A binder for this site on the type VII secretion system (Wss) protein YukD from Lewinellaceae had to cope with a surface both acidic and greasy. Glutamate and aspartate side chains, which are costly to remove from water without a polar partner, lay among hydrophobic residues of the strands and a helix. All structures described here were modelled, and every gain or loss in binding was a computational estimate rather than a measurement.

Target sequence: MSDFLNIVVRVMPGGEQLDVELPRFSTGQEILEGLLSENVAPRQTQQGEPLFYELISKTGNVRIEDHKTLHDLGIHDGETILLVPDLVAGSRIDR

Starting nanobody sequence: QVQLVESGGGSVQAGGSLRLSCAASGYTSSIEAMGWFRQAPGKEREGVAALLIKYGIKYYADSVKGRFTVSLDNAKNTVYLQMNSLKPEDTALYYCAAGRNADGIRSDPSYVDYWGQGTQVTVSA

This is the structural model for those sequences.
Amino acid sequence: MSDFLNIVVRVMPGGEQLDVELPRFSTGQEILEGLLSENVAPRQTQQGEPLFYELISKTGNVRIEDHKTLHDLGIHDGETILLVPDLVAGSRIDR
Amino acid sequence: QVQLVESGGGSVQAGGSLRLSCAASGYTSSIEAMGWFRQAPGKEREGVAALLIKYGIKYYADSVKGRFTVSLDNAKNTVYLQMNSLKPEDTALYYCAAGRNADGIRSDPSYVDYWGQGTQVTVSA
């Protein structure tokens, strides 16, 4: 069993796809921080309001929680994960 | 200051494999990302693969997905590029790249702080 999963990250709403390997035992928070550190998605609206993101398993249609690993959630090799903006102005969505 | 030394380039037949190595020396604790770019004659330098050291996330260009794997041996400060199922289109000069931060190293050479000298890969039909 590999320590890495081959994942396609789809950046929403534009649909850009990133071919990545993600560590199986990284948490949702670590993956999100790592992806955003590469500036794969804007962190502000055109009006300057903050944008926050969440990760969603496309196959399971389930949120990848900050403290859960890909292993905990049963994410399999070759899966697509969506990087989806939280469009609620001025606050993060409930975790 | 960081110095990068590549090795492992050469000539192979299409369908073959090569493994490139890039040994980092100097102030390597400052490096947050490492990766590989390539440049074919008459083309712009393009990103091939990158690894974010803190997060373990690896990025790949569409053209090499499923064929190339980047990895890091922390004990040796050495990044590798395993290239399988090589095609003539992979013929290029391959450069090791390192950055003091993660921004853009997967695709934008302007974010690279340190370059290797390059190692030639030639894939014949």
């Amino acid at each position: 069993m590999s320590d890495f999963l081959n994942i396609v990250v789809r950046v929403m709403p534009g649909g850009e796809q990133l071919d990545v390997e993600l560590p199986r035992f990284s948490t949702g928070q670590e993956i999100l921080e790592g992806l955003l550190s590469e500036n794969v998605a804007p962190r502000q609206t055109q009006q300057g309001e903050p944008l926050f993101y969440e990760l969603i398993s496309k196959t399971g249609n389930v949120r990848i929680e900050d403290h859960k690993t890909l292993h905990d959630l049963g994410i399999h090799d070759g899966e697509t994960i969506l990087l989806v903006p939280d469009l609620v102005a001025g606050s993060r969505i409930d975790r | 200051q960081v110095q990068l030394v590549e090795s492992g380039g050469g000539s192979v037949q299409a369908g073959g494999s090569l493994r490139l190595s890039c040994a980092a020396s100097g102030y390597t604790s400052s490096i947050e990302a490492m990766g590989w770019f390539r440049q074919a004659p008459g083309k712009e330098r393009e990103g091939v693969a990158a690894l974010l050291i803190k997060y373990g996330i690896k990025y790949y260009a569409d053209s090499v997905k499923g064929r190339f794997t980047v990895s890091l041996d922390n004990a040796k400060n050495t990044v590798y590029l395993q290239m399988n199922s090589l095609k003539p289109e992979d013929t290029a000069l391959y450069y090791c790249a390192a950055g003091r931060n993660a921004d853009g190293i997967r695709s934008d050479p302007s974010y690279v702080d340190y370059w290797g000298q390059g190692t030639q890969v030639t894939v014949s039909a």

Residues were numbered sequentially along each chain, not by an antibody scheme. Those discussed up to position 40 belong to the target, and those from 52 onward to the nanobody.

In the starting model, CDR2 spanned the target's strand and helix. Its Ile57 lay against Leu22, Ile31, Gly34 and Leu35, while Lys58 and framework Tyr60 formed backbone hydrogen bonds with target Glu21 and Asp19. Framework Lys65 paired with Asp19, and CDR3 gathered around target Glu38 at the end of the helix. Each mutant was built on, and compared with, the best design up to that point, called the working design. Mutations were discarded unless described as kept.

It seemed that Tyr55→Phe in CDR2, with Ala102→Thr and Ser107→Gln in CDR3, left predicted affinity for the target higher. Ala102 had only grazed the helix, whereas Thr102 hydrogen-bonded to target Ser37, including its backbone. Phe55 retained the tyrosine's contacts with Glu33 and Gly34, position 107 stayed clear of the target, and binder Arg106 gained a salt bridge to Glu16. The threonine hydroxyl was a plausible contributor, though it was not tested alone. All three mutations were kept.

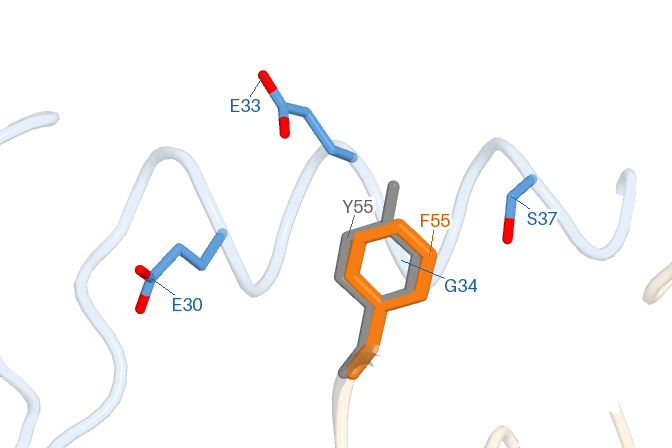
Tyr55→Phe near target Glu30, Glu33, Gly34 and Ser37, with the old side chain in gray, the new one in orange and target residues in blue. Throughout, dashed lines are the polar contacts of just the one model drawn; only those that persist from model to model count as bonds in the text.

With Phe55→His and Lys58→Arg in CDR2 and Thr102→His and Ile105→His in CDR3, the target was predicted to be engaged less well than by the working design. His55 and Arg58 reproduced their predecessors' contacts. His102, however, lost the hydrogen bonds to Ser37, and His105 lost the backbone hydrogen bond to Glu38, which suggested that the cost lay in CDR3.

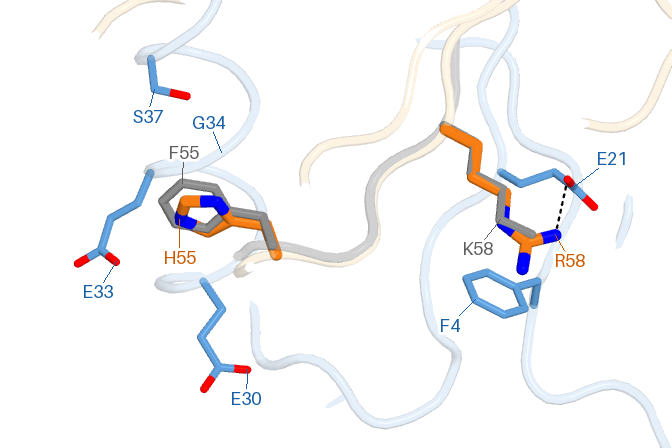
Phe55→His and Lys58→Arg, with target Phe4, Glu21, Glu33 and Gly34.

The computed effect of Phe55→Tyr, Gly56→Asn, Ile57→Gln and Ile105→Tyr on binding, judged against the working design, was a reduction. Tyr55 hydrogen-bonded to target Glu33, Asn56 reached Phe4, and Gln57 bonded to the Glu30 backbone. Yet Gln57 gave up Ile31, Gly34 and Leu35, and the backbone bonds from binder positions 104 and 105 to Glu38 disappeared. The new polar contacts apparently did not repay these losses.

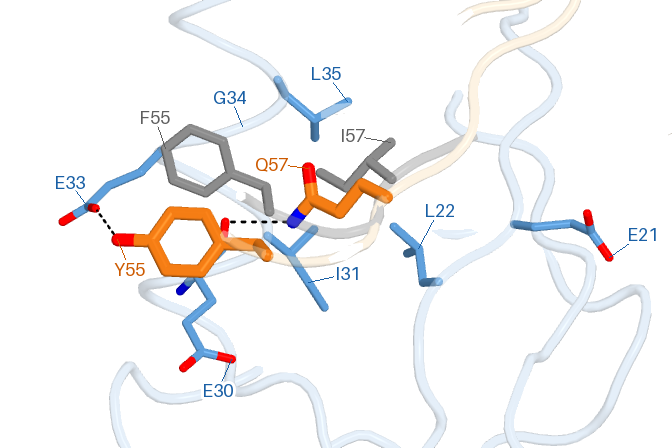
Ile57→Gln and Phe55→Tyr, with target Leu22, Glu30, Ile31, Glu33 and Leu35.

The combination of Phe55→Lys, Ile57→Thr, Thr102→Tyr and Ile105→Asn appeared to leave predicted affinity much lower. The mutant could not be placed reliably on the target, so its contacts were unknown. It had replaced two nonpolar CDR2 side chains facing the helix and the threonine that bonded to Ser37, and any of these changes might have mattered.

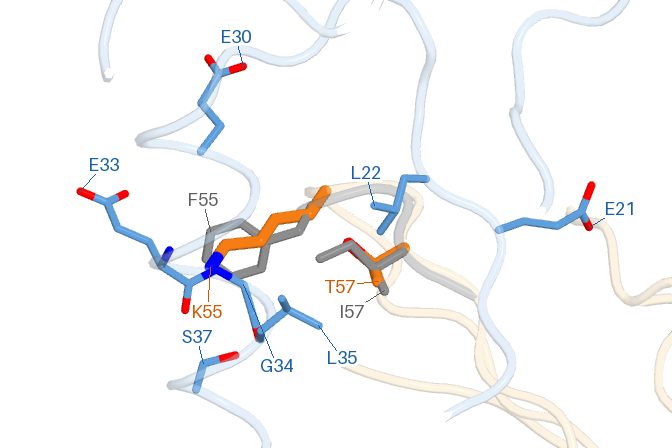
Ile57→Thr and Phe55→Lys, laid onto the earlier design's pose, with target Leu22, Glu33, Gly34 and Leu35.

Carrying Gly56→Asp, Tyr59→Trp, Ile105→Thr and Arg106→Lys, the nanobody was expected to engage the target far less well than the working design did. No dependable binding geometry emerged. Asp56 would have added negative charge near target Glu21, and Trp59 bulk where tyrosine had met Val20, Leu35, Glu38 and Val40, but these explanations remained conjecture.

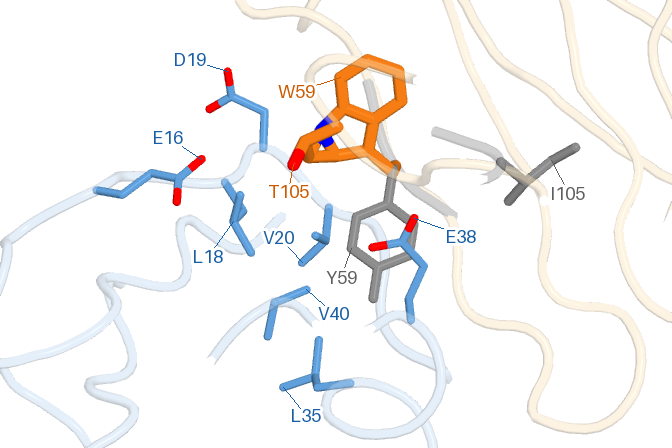
Tyr59→Trp and Ile105→Thr, laid onto the earlier design's pose, with target Val20, Leu35, Glu38 and Val40.

The effect of Lys58→Ser alone, in CDR2, was a large reduction in predicted binding. Serine preserved the backbone hydrogen bond with target Glu21 but lost the salt bridge and the side-chain contacts with Phe4 and Glu21. Backbone pairing thus seemed insufficient. A long basic side chain could both lay its hydrocarbon stem against the aromatic ring and offset the carboxylate.

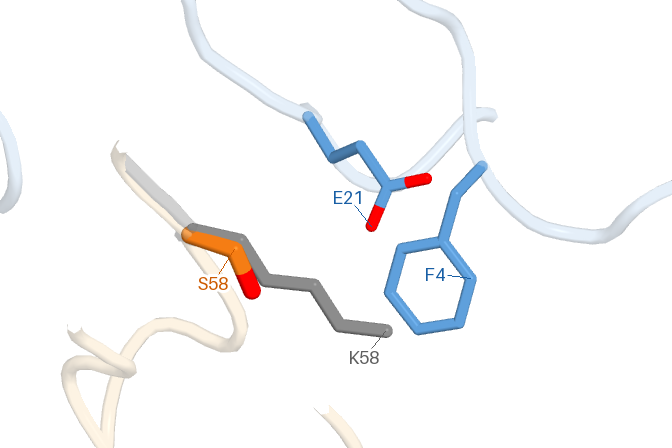
Lys58→Ser, with target Phe4 and Glu21.

It seemed that Arg106→Ile, in CDR3, left modelled affinity lower. Isoleucine still touched target Glu38 and bonded to it through the backbone, but the salt bridges to Glu16 and Glu38 were gone. Positive charge was therefore probably what arginine added in this acidic region.

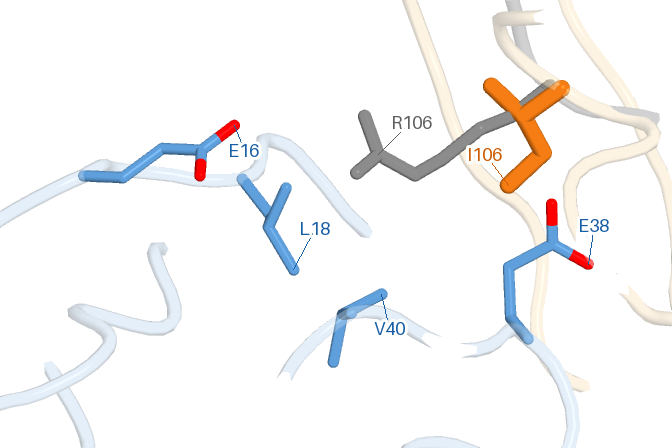
Arg106→Ile, with target Glu16, Leu18, Glu38 and Val40.

With Gly104→Asn in place in CDR3, the target was predicted to be engaged better than by the working design. Asn104 retained the glycine's backbone hydrogen bond to target Glu38 and added one between the two main chains. Because the new bond did not involve the side chain, asparagine may have acted by favoring a suitable loop shape. The mutation was kept.

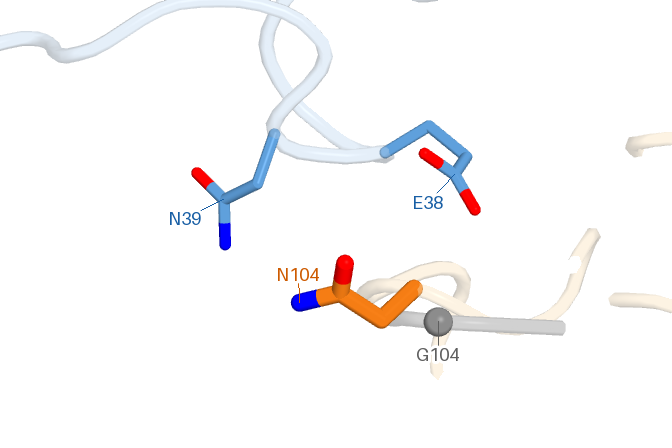
Gly104→Asn, with target Glu38 and Asn39.

Judged against this new working design, the computed effect of Gly56→Tyr, Lys58→His, Tyr59→Asn and Asn104→Arg was a large reduction in binding. Tyr56 reached target Phe4 and Pro23, but His58 offered Glu21 a hydrogen bond in place of a salt bridge. Asn59 traded contacts with Val20, Leu35 and Val40 for a hydrogen bond to Glu38, and the backbone of positions 104 and 105 held Glu38 less fully. Lost charge pairing and lost hydrophobic cover may both have counted.

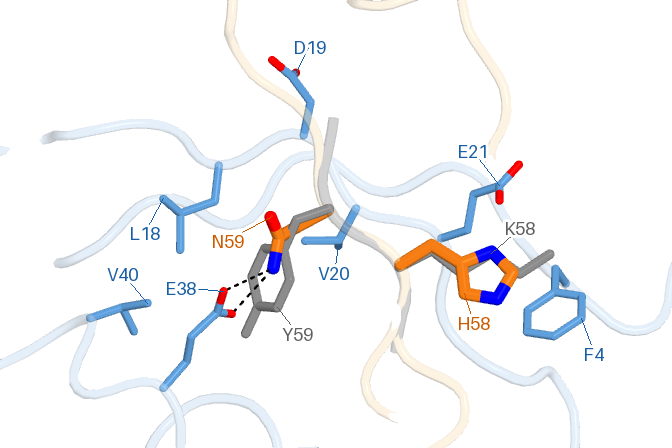
Lys58→His and Tyr59→Asn, with target Phe4, Val20, Glu21, Glu38 and Val40.

The single CDR3 mutation Ile105→Phe appeared to leave predicted affinity lower. Phenylalanine maintained this position's backbone hydrogen bond to target Glu38 and gained nothing through its ring, while neighboring Asn104 lost part of its bonding to the same glutamate. The larger side chain may have disturbed the loop.

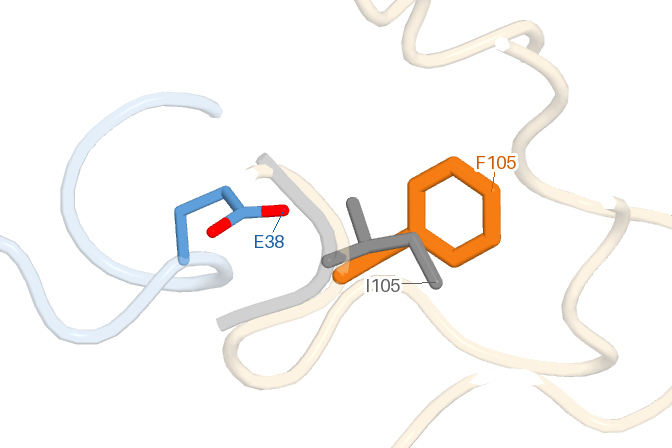
Ile105→Phe, with target Glu38.

With Tyr59→His, Thr102→Val, Asp103→Val and Arg106→Tyr in place, modelled engagement was far poorer than for the working design. The valines could not reproduce the hydrogen bonds to target Ser37 and Asn39, and Tyr106 made no lasting contact where arginine had formed salt bridges. His59 met Leu18 and Glu38 but left Val20, Leu35 and Val40, and framework Tyr60 lost its bonds to Asp19 and Glu21. Polar anchoring thus seemed to weaken on both helix and strand.

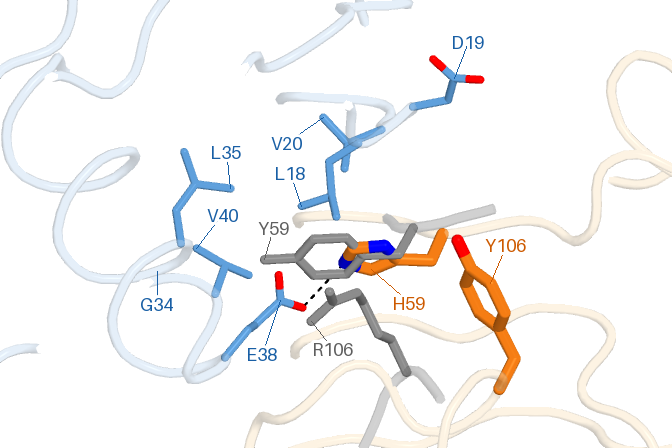
Tyr59→His and Arg106→Tyr, with target Leu18, Val20, Leu35, Glu38 and Val40.

The predicted effect of Phe55→Leu, Gly56→Pro and Thr102→Asp was a steep fall in binding relative to the working design. Leu55 touched target Glu30 instead of Glu33 and Gly34, and Pro56 met Phe4. Asp102 still bonded to Ser37 but no longer to its backbone, perhaps because a carboxylate cannot donate a hydrogen bond as threonine can. Binder Asp103 also released Asn39, and Asn104 lost its main-chain pairing with Glu38.

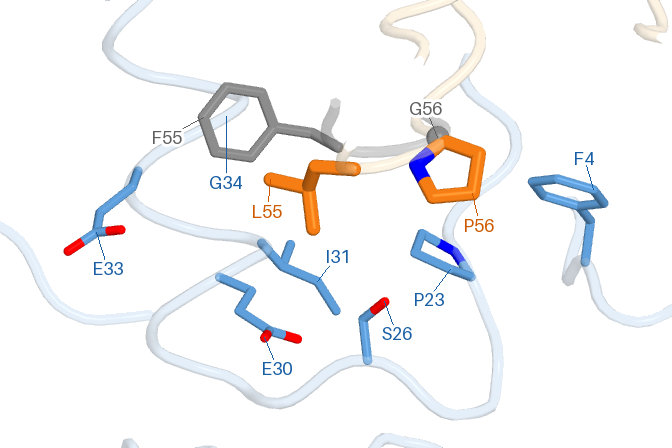
Phe55→Leu and Gly56→Pro, with target Phe4, Glu30, Glu33 and Gly34.

It seemed that Ile57→Asp, in CDR2, left computed affinity much lower. Of the isoleucine's partners on the target, Leu22, Ile31, Gly34 and Leu35, aspartate retained only Leu22. Other contacts shifted, with Tyr60 losing its backbone bond to target Asp19. A carboxylate was presumably ill suited to a nonpolar patch surrounded by acidic residues.

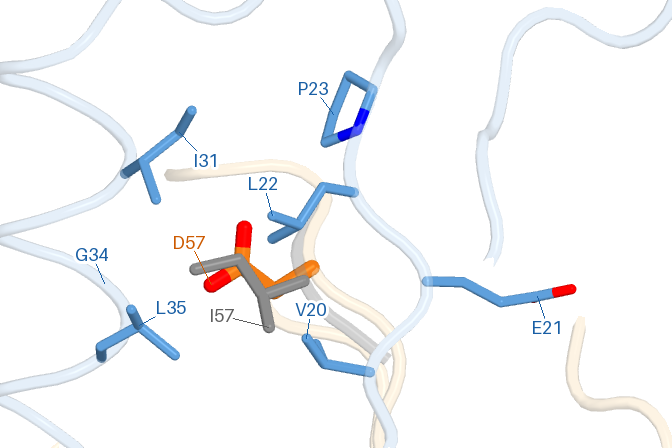
Ile57→Asp, with target Leu22, Ile31, Gly34 and Leu35.

With Leu52→Ile and Phe55→Ile in CDR2 and Asp103→Asn and Asn104→Lys in CDR3, the target was expected to be engaged far less well than by the working design. The original residues had all faced the stretch from target Glu33 to Asn39. Modelling gave no trustworthy complex for the mutant, so contacts could not explain the result.

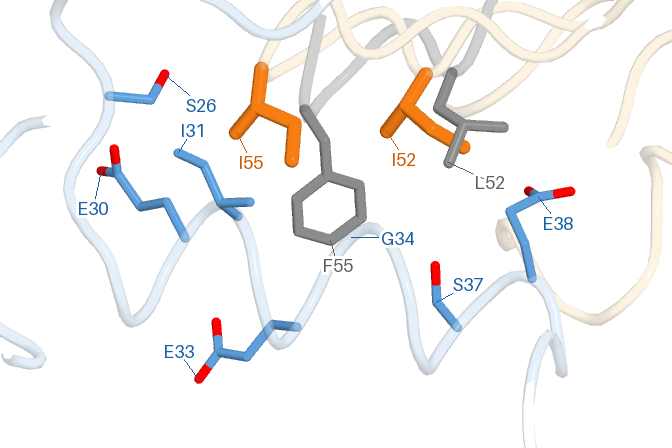
Phe55→Ile and Leu52→Ile, with target Glu33, Gly34, Ser37 and Glu38.

The effect of Gly56→Pro, Ile57→Phe, Tyr59→Gln and Ile105→Leu, judged against the working design, was a large drop in predicted binding. The binding mode was again uncertain. Proline could have constrained CDR2 just as the side chains facing target Leu22, Val20 and Leu35 were altered, but no individual cause could be assigned.

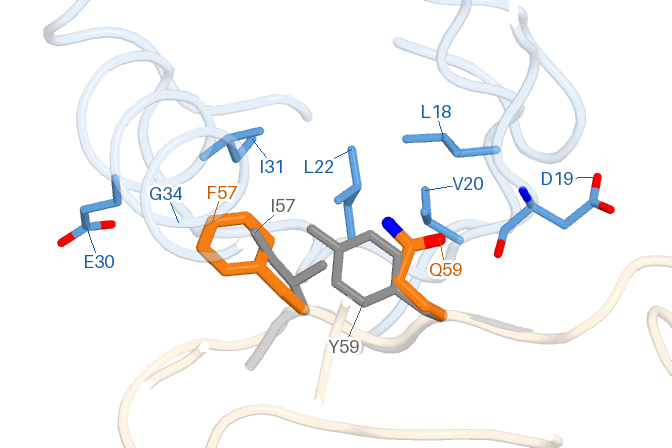
Tyr59→Gln and Ile57→Phe, laid onto the earlier design's pose, with target Val20, Leu22, Ile31 and Gly34.

Together, Phe55→Trp, Lys58→Arg and Tyr59→Ile in CDR2 and Asn101→Asp in CDR3 appeared to leave predicted affinity higher. Trp55 extended the contact with the target helix from Glu33 and Gly34 to Glu30 and Ser37, and Arg58 preserved the lysine's interactions with Phe4 and Glu21. Ile59 touched only Val20, less than tyrosine had covered, and position 101 remained out of contact. The broad indole, lying where Gly34 left the helix surface open, offered a plausible explanation but was not isolated. All four mutations were kept.

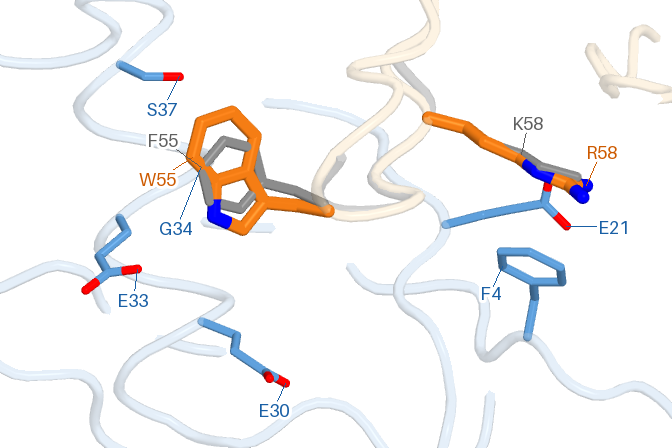
Phe55→Trp and Lys58→Arg, with target Phe4, Glu21, Glu30, Glu33, Gly34 and Ser37.

With Ile57→Thr, Arg58→Gln and Asn104→Asp in place, predicted engagement fell far below that of the updated working design. No reliable arrangement of the two proteins was found. The mutant had lost hydrophobic bulk beside target Leu22 and the charge that paired with Glu21, and had gained an acid near Glu38, each a conceivable liability.

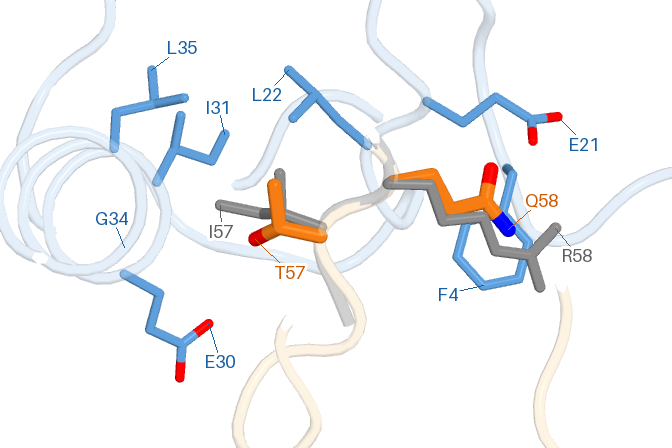
Ile57→Thr and Arg58→Gln, laid onto the earlier design's pose, with target Phe4, Glu21, Leu22 and Leu35.

The computed effect of Ile57→Phe alone, judged against the working design, was a large reduction in binding. The ring stayed on target Leu22 and Gly34 and reached Pro23, Ser26, Glu30 and Ile31, but it left Leu35. CDR3 made some new contacts while losing the bonds from Thr102 to the Ser37 backbone, from Asp103 to Asn39 and from Asn104 to the Glu38 backbone. The bulkier residue may have shifted the nanobody's seating, so that wider local contact came at a cost elsewhere.

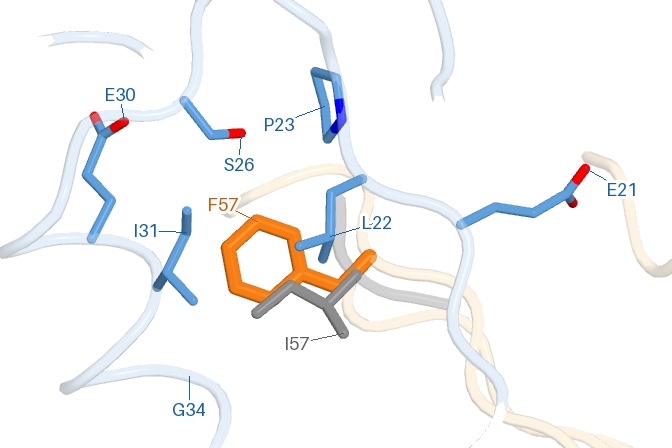
Ile57→Phe, with target Leu22, Pro23, Ser26, Glu30, Ile31 and Gly34.

The best design overall carried Tyr55→Trp, Lys58→Arg, Tyr59→Ile, Asn101→Asp, Ala102→Thr, Gly104→Asn and Ser107→Gln. It was predicted to bind far better than the starting nanobody, and its interface was modelled with confidence.

Final sequence: QVQLVESGGGSVQAGGSLRLSCAASGYTSSIEAMGWFRQAPGKEREGVAALLIKWGIRIYADSVKGRFTVSLDNAKNTVYLQMNSLKPEDTALYYCAAGRDTDNIRQDPSYVDYWGQGTQVTVSA

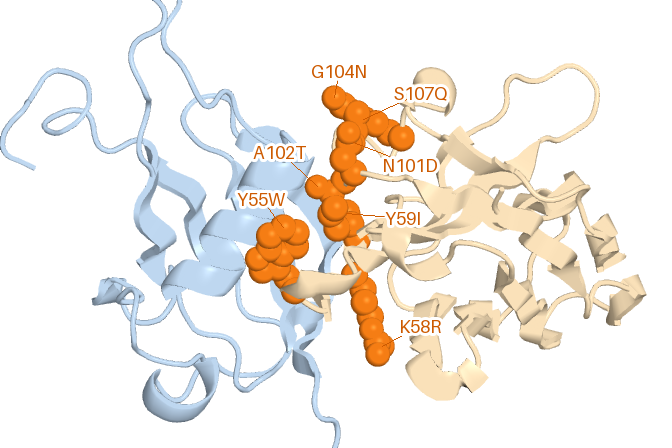
The whole final complex, with the target in pale blue, the binder in pale orange and side chains that differ from the start as orange spheres.

In CDR2, the predictions favored isoleucine at position 57, against target Leu22, Gly34 and Leu35, and a long basic residue at 58, across Phe4 and Glu21. Tryptophan at 55 along the helix and a hydrophobic residue at 59 beside Val20 were also favored, although only as part of a combination. Framework Tyr60 and Lys65, never varied, held Asp19 and Glu21 on the strand. In CDR3, the models preferred threonine at 102 for Ser37 (again not isolated), asparagine at 104 and isoleucine at 105 to present the backbone to Glu38, and arginine at 106 to pair with its charge, while Asp103 bonded to Asn39. The changes most clearly disfavored were an acid or a phenyl ring at 57, a phenyl ring at 105, and the loss of positive charge at 58 or 106.